User: The target is UPF0102 protein Smed_3545 from Sinorhizobium medicae.

Target sequence: MKAERSDDLKLKALKRGHLAEYRAALCLILKGYRIVAMRYRTRLGEIDIIARRGDLIACVEVKARRSFDDAIFAVSSTAQRRIRAASEVWLSRQGDFHRLSLRYDIVAVMPWRWPRHLTDAF

Starting nanobody, numbered sequentially along the chain: ELQLVESGGGLVQAGGSLTVSCAASGRTSEIENVGWSRQAPGKERELVAVIFNFGIIAYADTVKGRFTISRDNAKNTLYLQMNSLKPEDTAMYYCAAKLISSGDPIYWGQGTQVTVSG

Folding the sequences together gives this model.
């Protein structure tokens, strides 16, 4: 009862105020990525985090869930389409777009655990 | 309600092969993502493999190259072909599915035990 309620409150707090996105960004920074954009929005969709390492651009979906596998299973096809669409808009605005490679990743943020990063997820 | 029933688990020698299956029934036309997770005694459940709605497949690093996930939509059955099995692959294997609706939880089967000896 108390443990379940505590986990629910922690998960709600992770989603409120974009705490999950900041924890995901920190995870990426420690792996050598530079954060290029947070909550990048277009008419066609949005991307939670755009991160860069060399010529690689990681377009990241952040999922706050109780476990890693729940987070991965929960990524909708609609979200995937919207992320891909927004990434093409972002890419078209880059001066060096022809040198860049896009990759679509998931970062799972879980209560009481360090975020886990699945590269090339979709 | 969507139901997932795993089968095909058993005892196998290290280096051997085994295929586990997951039969889906009810609301199967609403399935968006399907996959496998596993849980070894005393360990947290971990992702094994997933098929996303658009056909993209992701594997955990620990099984990549050894396991193959597939599905037969006509039979509403998900398969996991496991080759080059190791003792550390011993676990309860669970089938999971996400429906298109954001209001539904991830659905889980009851699991099938795979034990790798030797």
């Amino acid at each position: 009862m108390k443990a379940e309620r505590s986990d629910d409150l922690k998960l709600k707090a992770l989603k409120r105020g974009h705490l999950a996105e900041y924890r995901a960004a920190l995870c990426l920074i420690l792996k050598g990525y530079r954060i290029v954009a947070m909550r990048y929005r277009t008419r066609l969709g949005e991307i939670d985090i755009i991160a860069r390492r060399g010529d690689l651009i990681a377009c990241v979906e952040v999922k706050a869930r109780r476990s890693f596998d729940d987070a991965i299973f929960a990524v909708s096809s609609t979200a995937q389409r919207r992320i891909r669409a927004a990434s093409e808009v972002w890419l078209s605005r880059q001066g060096d777009f022809h040198r860049l490679s896009l990759r679509y990743d998931i970062v799972a943020v879980m209560p009481w655990r360090w975020p886990r990063h699945l590269t090339d997820a979709f | 309600e969507l139901q997932l029933v795993e089968s095909g688990g058993g005892l196998v020698q290290a280096g051997g092969s085994l295929t586990v299956s997951c039969a889906a029934s009810g609301r199967t036309s609403e399935i968006e993502n399907v996959g496998w997770s596993r849980q070894a005694p005393g360990k947290e459940r971990e992702l094994v493999a997933v098929i996303f709605n658009f056909g993209i497949i992701a594997y955990a690093d620990t099984v990549k190259g050894r396991f193959t996930i597939s599905r037969d939509n006509a039979k509403n059955t998900l398969y996991l072909q496991m080759n080059s099995l190791k003792p550390e692959d011993t676990a309860m294997y669970y089938c999971a599915a996400k429906l298109i609706s954001s209001g539904d939880p991830i659905y889980w089967g009851q699991g099938t035990q795979v034990t790798v000896s030797g």

Reply: All structures and binding effects here are computed predictions, not measurements.

User: What's the binding outcome of E32H+F52M?

Reply: A large predicted reduction. In the starting binder, Glu32 of CDR1 lies against target Ser76 and hydrogen-bonds to Ser77, while Phe52 of CDR2 rests on target Gln80. The mutant cannot be placed reliably on the target, and neither mutation can be blamed alone. The starting design remains the template.

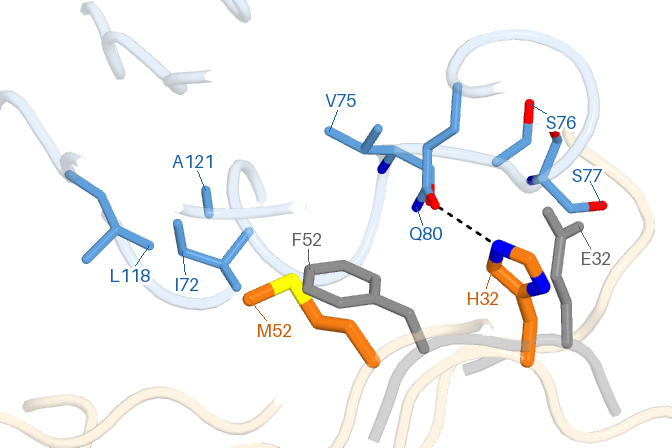
E32H+F52M near target Ser76, Ser77 and Gln80, with old side chains in gray, new ones in orange and target residues in blue. Only one of the repeated predictions is pictured each time, with dashes for its possible hydrogen bonds; the description keeps to bonds found in a majority of the models.

User: Does F52W impair binding to the target?

Reply: No, it improves predicted binding. Tryptophan keeps the contact with target Gln80, reaches Ile72 and hydrogen-bonds to the Val75 backbone. Its larger ring carries an NH donor that phenylalanine lacks, which probably outweighs losses such as the salt bridge from binder Arg45 to target Asp70. F52W joins the template.

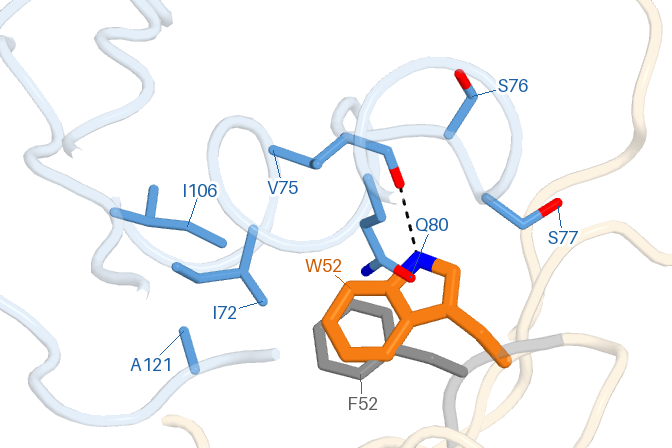
F52W beside target Ile72, Val75 and Gln80.

User: How is the thermodynamic favourability of binding affected by I106L?

Reply: It is predicted to be essentially unaffected. The binder's Ile106, in CDR3, touches target Asp70 and Phe73, and leucine keeps only Phe73. Gains elsewhere, including a salt bridge from binder Asp104 to target Arg65, may balance some lost packing. The template keeps isoleucine.

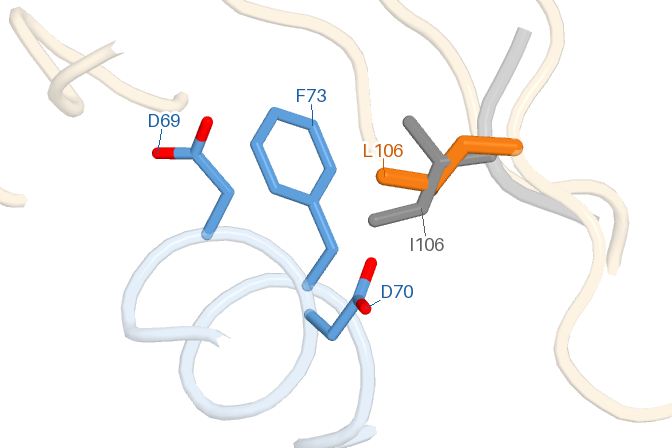
I106L beside target Asp69, Asp70 and Phe73.

User: What does N33F do to binding?

Reply: It sharply reduces predicted binding. Binder Asn33, in CDR1, sits against target Phe73 and hydrogen-bonds to its backbone. An aromatic ring may be too bulky here, though there is no dependable model of the mutant complex to confirm that. The template is unchanged.

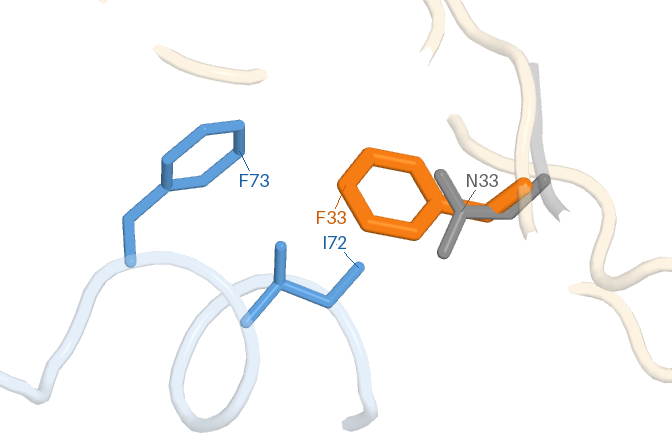
N33F near target Ile72 and Phe73, with the old binder laid onto the new pose.

User: Does I106V impair binding?

Reply: No; predicted binding is left intact. The shorter valine gives up target Asp70 but still reaches Phe73, suggesting that touching Asp70 adds little. The template stays as it is.

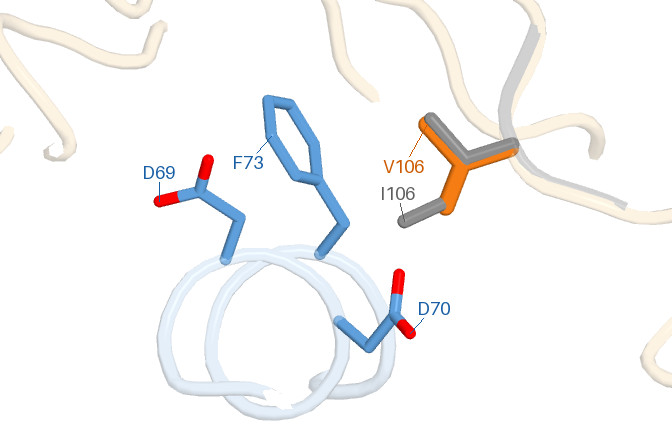
I106V beside target Asp69, Asp70 and Phe73.

User: How is the favourability of binding affected by I56N?

Reply: It is predicted to go up. Binder Ile56, in CDR2, leans on target Gln80 and Phe122. Asparagine stays against Phe122 and hydrogen-bonds to Gln80, so an amide seems to suit this partly polar spot. Nearby, target Ser77 gains a hydrogen bond from binder Asn53 and contact with binder Phe54. I56N is carried forward.

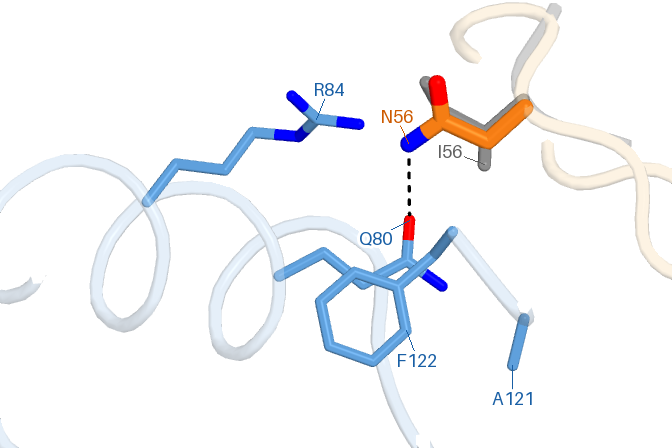
I56N among target Gln80, Arg84 and Phe122.

User: What's the binding outcome of N33I+F54N?

Reply: A large predicted improvement. Binder Ile33 gives up the backbone hydrogen bond to target Phe73 but lies against both Ile72 and Phe73. In CDR2, Phe54 touches target Ser77 and Arg81, whereas Asn54 keeps Ser77 and hydrogen-bonds to Gln80. Each plausibly matches its surroundings, one nonpolar and one polar, but this step cannot divide the credit. Both enter the template.

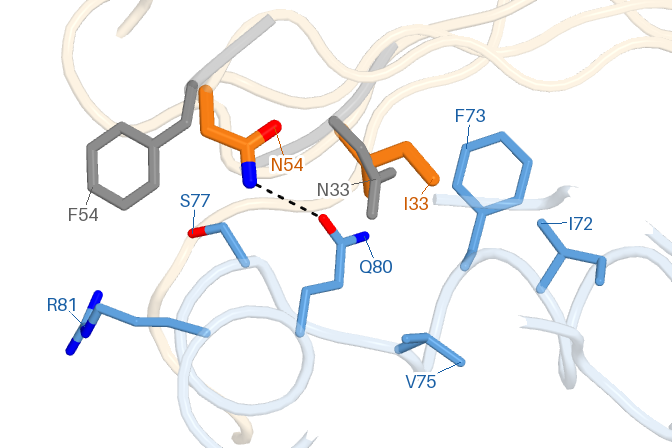
N33I+F54N with target Ile72, Phe73, Ser77, Gln80 and Arg81.

User: Does N54H impair binding?

Reply: Yes, predicted binding is impaired. Histidine still meets target Ser77 but lacks asparagine's hydrogen bond to Gln80. Although polar, its ring probably cannot put a donor or acceptor in the same place. The template keeps Asn54.

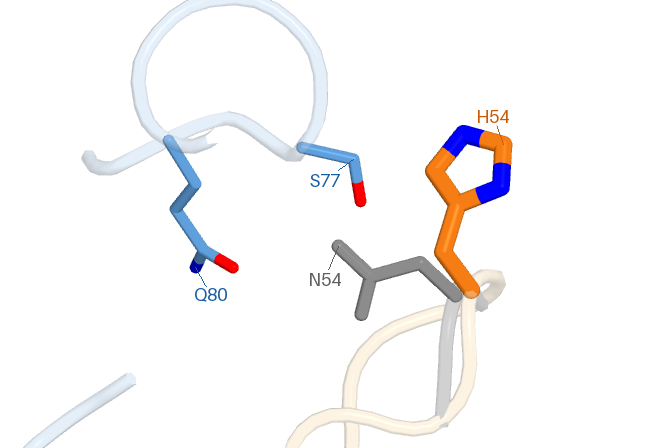
N54H beside target Ser77 and Gln80.

User: How does A58M affect the favourability of binding?

Reply: It goes down in the prediction. Binder Ala58, in CDR2, touches target Ala121, and methionine extends to Leu118 as well. Meanwhile binder Trp52 parts from the target's Ile106, and binder Asn56 from target Phe122. The long side chain may disturb its neighbours, but these contacts alone do not settle the cause. Ala58 stays.

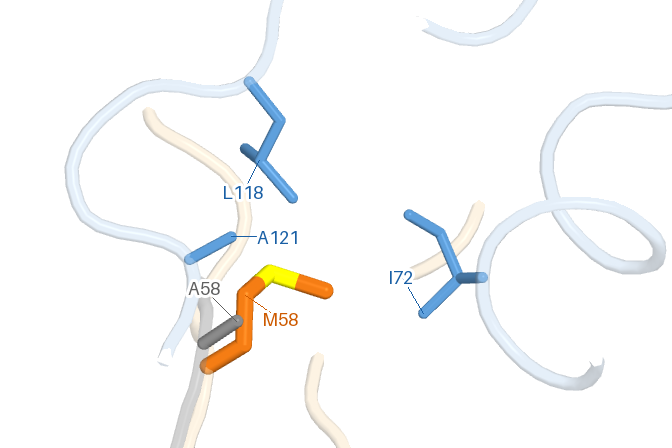
A58M near target Ile72, Leu118 and Ala121.

User: What's the outcome of V50L?

Reply: A reduction in predicted binding. Either side chain at this CDR2 position contacts target Ile72 and Phe73. With leucine, however, binder Glu32 loses its hydrogen bond to the target's Ser77 side chain, and binder Ile33 slips off target Ile72. The extra bulk may nudge CDR1 out of place. The template retains Val50.

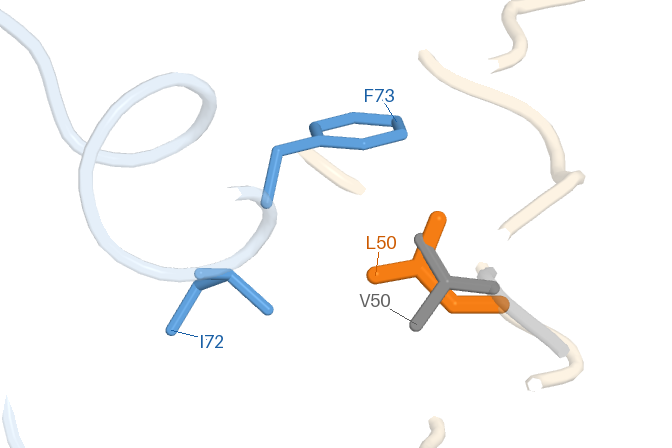
V50L beside target Ile72 and Phe73.

User: Does N54L weaken binding?

Reply: Yes, predicted binding is much weaker. Leucine lies against target Ser77 and Arg81 and cannot make asparagine's hydrogen bond to Gln80. Together with the histidine result, this suggests that the bond matters and that a greasy side chain fits this polar patch poorly. Asn54 stays.

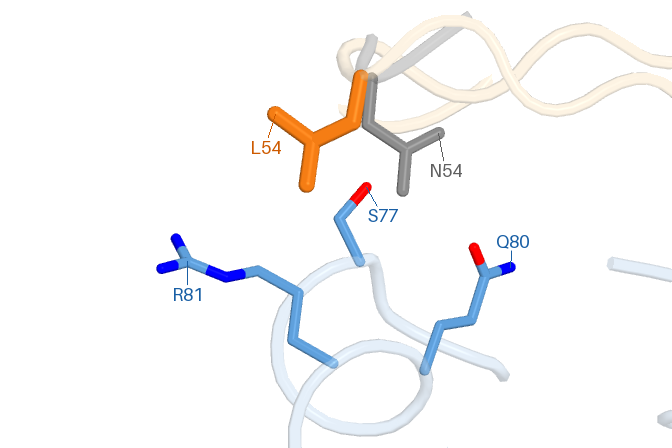
N54L beside target Ser77, Gln80 and Arg81.

User: How is the favourability of binding affected by I33A?

Reply: It is computed to be about the same. Alanine loses isoleucine's contact with target Ile72 but keeps Phe73, so the extra reach seems dispensable. Binder Trp52 also leaves the target's Ile106, so that loss alone is a poor explanation for weaker predictions in other steps. The template keeps Ile33.

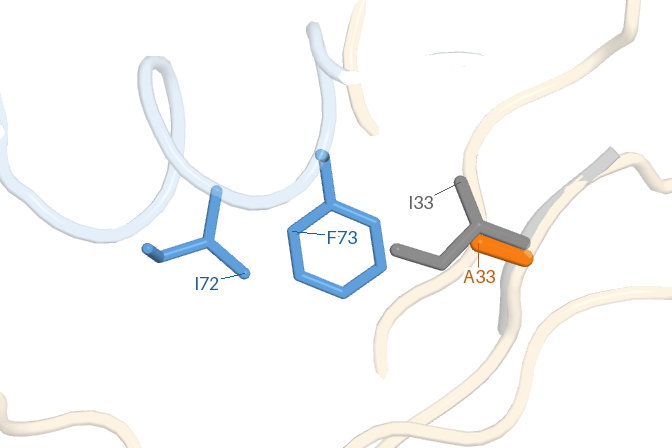
I33A beside target Ile72 and Phe73.

User: What's the binding outcome of G35W+N56H?

Reply: A large predicted reduction. Binder Gly35, in CDR1, only grazes target Phe73, while tryptophan presses against Phe73 and Asp69 and hydrogen-bonds to the latter. Binder His56, however, loses the hydrogen bond to target Gln80 and merely brushes Gln80, Arg84 and Phe122. Binder Glu32 also lets go of target Ser76 and Ser77. Either mutation could be responsible, and neither is kept.

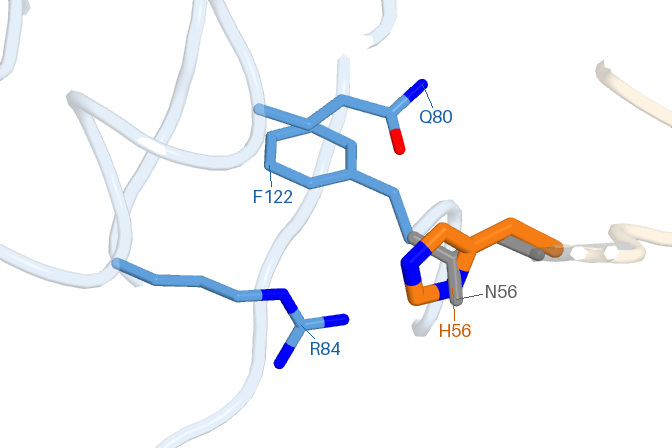
N56H near target Gln80, Arg84 and Phe122.

User: Does W52F impair binding of the current template?

Reply: Yes, predicted binding is severely impaired. Phenylalanine keeps target Ile72 and Ile106 and adds Ala121 and Phe122, but loses Gln80 and the hydrogen bond to the Val75 backbone. Binder Asn53 also loses its bond to target Ser77, while binder Asn56 finds the backbone of target Asp120 and Ala121. This suggests that tryptophan anchors the position of CDR2. Trp52 stays.

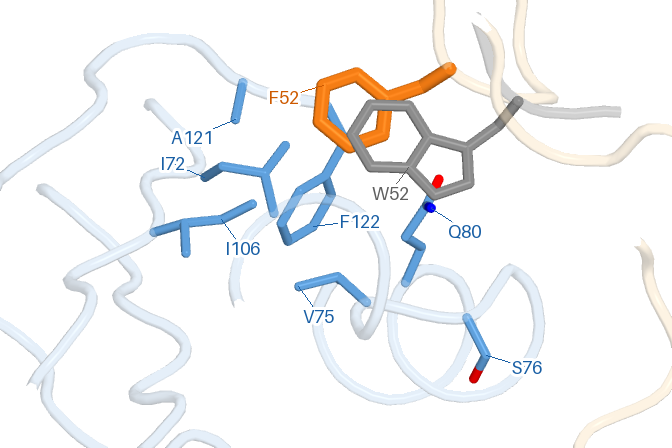
W52F among target Ile72, Val75, Gln80, Ile106, Ala121 and Phe122.

User: How does N53A+N56V affect the favourability of binding?

Reply: It is expected to go down. In CDR2, Asn53 hydrogen-bonds to target Ser77, whereas alanine makes no lasting contact. Binder Val56 keeps target Phe122 but cannot hydrogen-bond to Gln80. Removing the amides is the likely cost, though their shares are not separated here. The template keeps both asparagines.

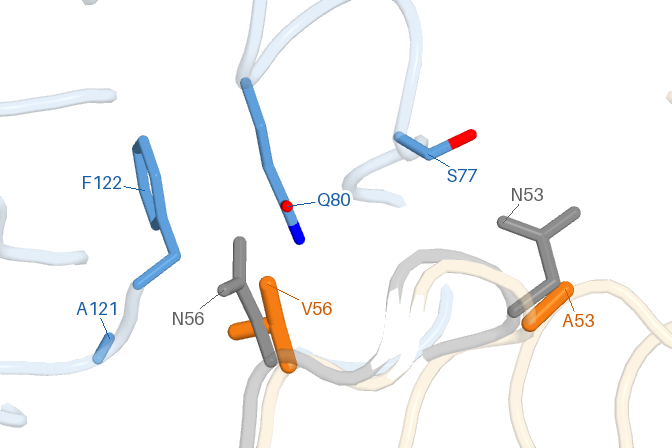
N53A+N56V near target Ser77, Gln80 and Phe122.

User: What's the binding outcome of K98L?

Reply: A large predicted reduction. Binder Lys98, in CDR3, lies against target Phe73. Leucine might seem a natural partner for that ring, but the mutant yields no trustworthy bound arrangement, so the contacts cannot explain the drop. Lys98 stays.

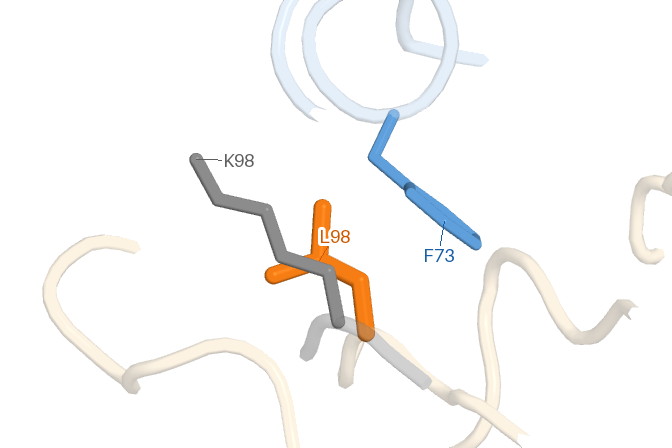
K98L beside target Phe73.

User: Does A58L+I106N impair binding?

Reply: No; predicted binding is left about where it was. Binder Leu58 keeps target Ala121 and adds Ile72, while binder Asn106 keeps target Phe73 and turns the Asp70 contact into a hydrogen bond. Binder Trp52 and Asn56 lose the same contacts as with A58M, so those losses may be minor or offset here. Neither mutation is carried forward.

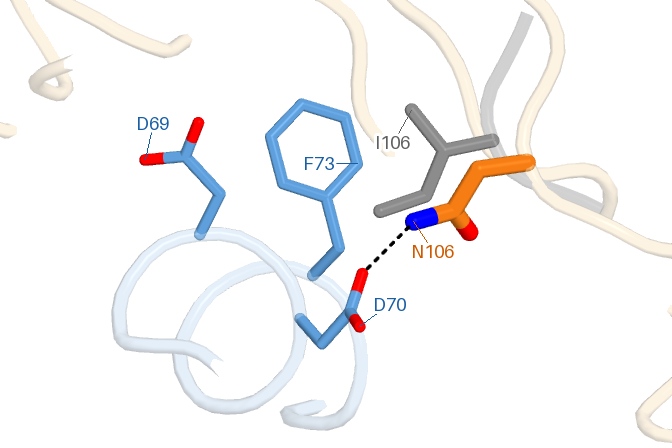
I106N beside target Asp69, Asp70 and Phe73.

User: Which design ranks best overall?

Reply: The template carrying N33I+F52W+F54N+I56N. It is predicted to bind far better than the starting design, and its interface is modelled with confidence.

Its sequence: ELQLVESGGGLVQAGGSLTVSCAASGRTSEIEIVGWSRQAPGKERELVAVIWNNGNIAYADTVKGRFTISRDNAKNTLYLQMNSLKPEDTAMYYCAAKLISSGDPIYWGQGTQVTVSG

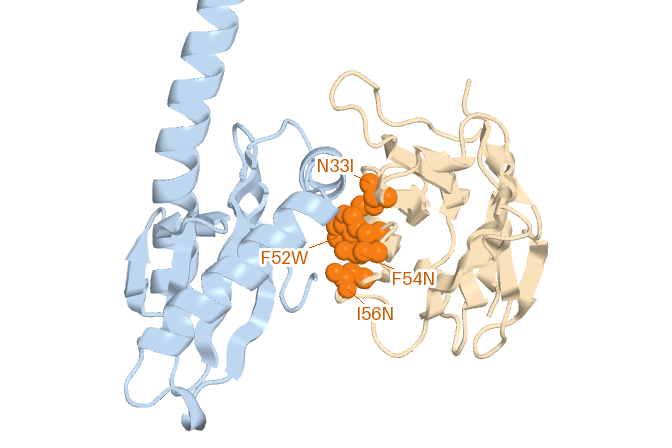
The whole final complex, with the target in pale blue, the binder in pale orange and the side chains that differ from the start as orange spheres.

User: What does this target want from a binder?

Reply: The predictions favor well-fitted nonpolar contact around target Ile72 and Phe73, alongside hydrogen bonds to Val75, Ser77 and Gln80. Tryptophan at binder position 52 links the two areas. Asparagines at 54 and 56 suit target Gln80, while binder Glu32 and Asn53 engage target Ser77, although those two are only changed in paired mutations.

Around target Phe73, they favor binder Val50, Lys98 and either isoleucine or alanine at 33. Binder position 106 is tolerant. In the framework, Ser37 and Arg45 pair with target Asp69, and Glu44 with target Arg113, but no step tests their importance.

The predictions argue against phenylalanine at binder positions 33 or 52, leucine at 50, 54 or 98, histidine at 54 and methionine at 58. Overall, they favor preserving the CDR2 hydrogen bonds over simply adding hydrophobic bulk.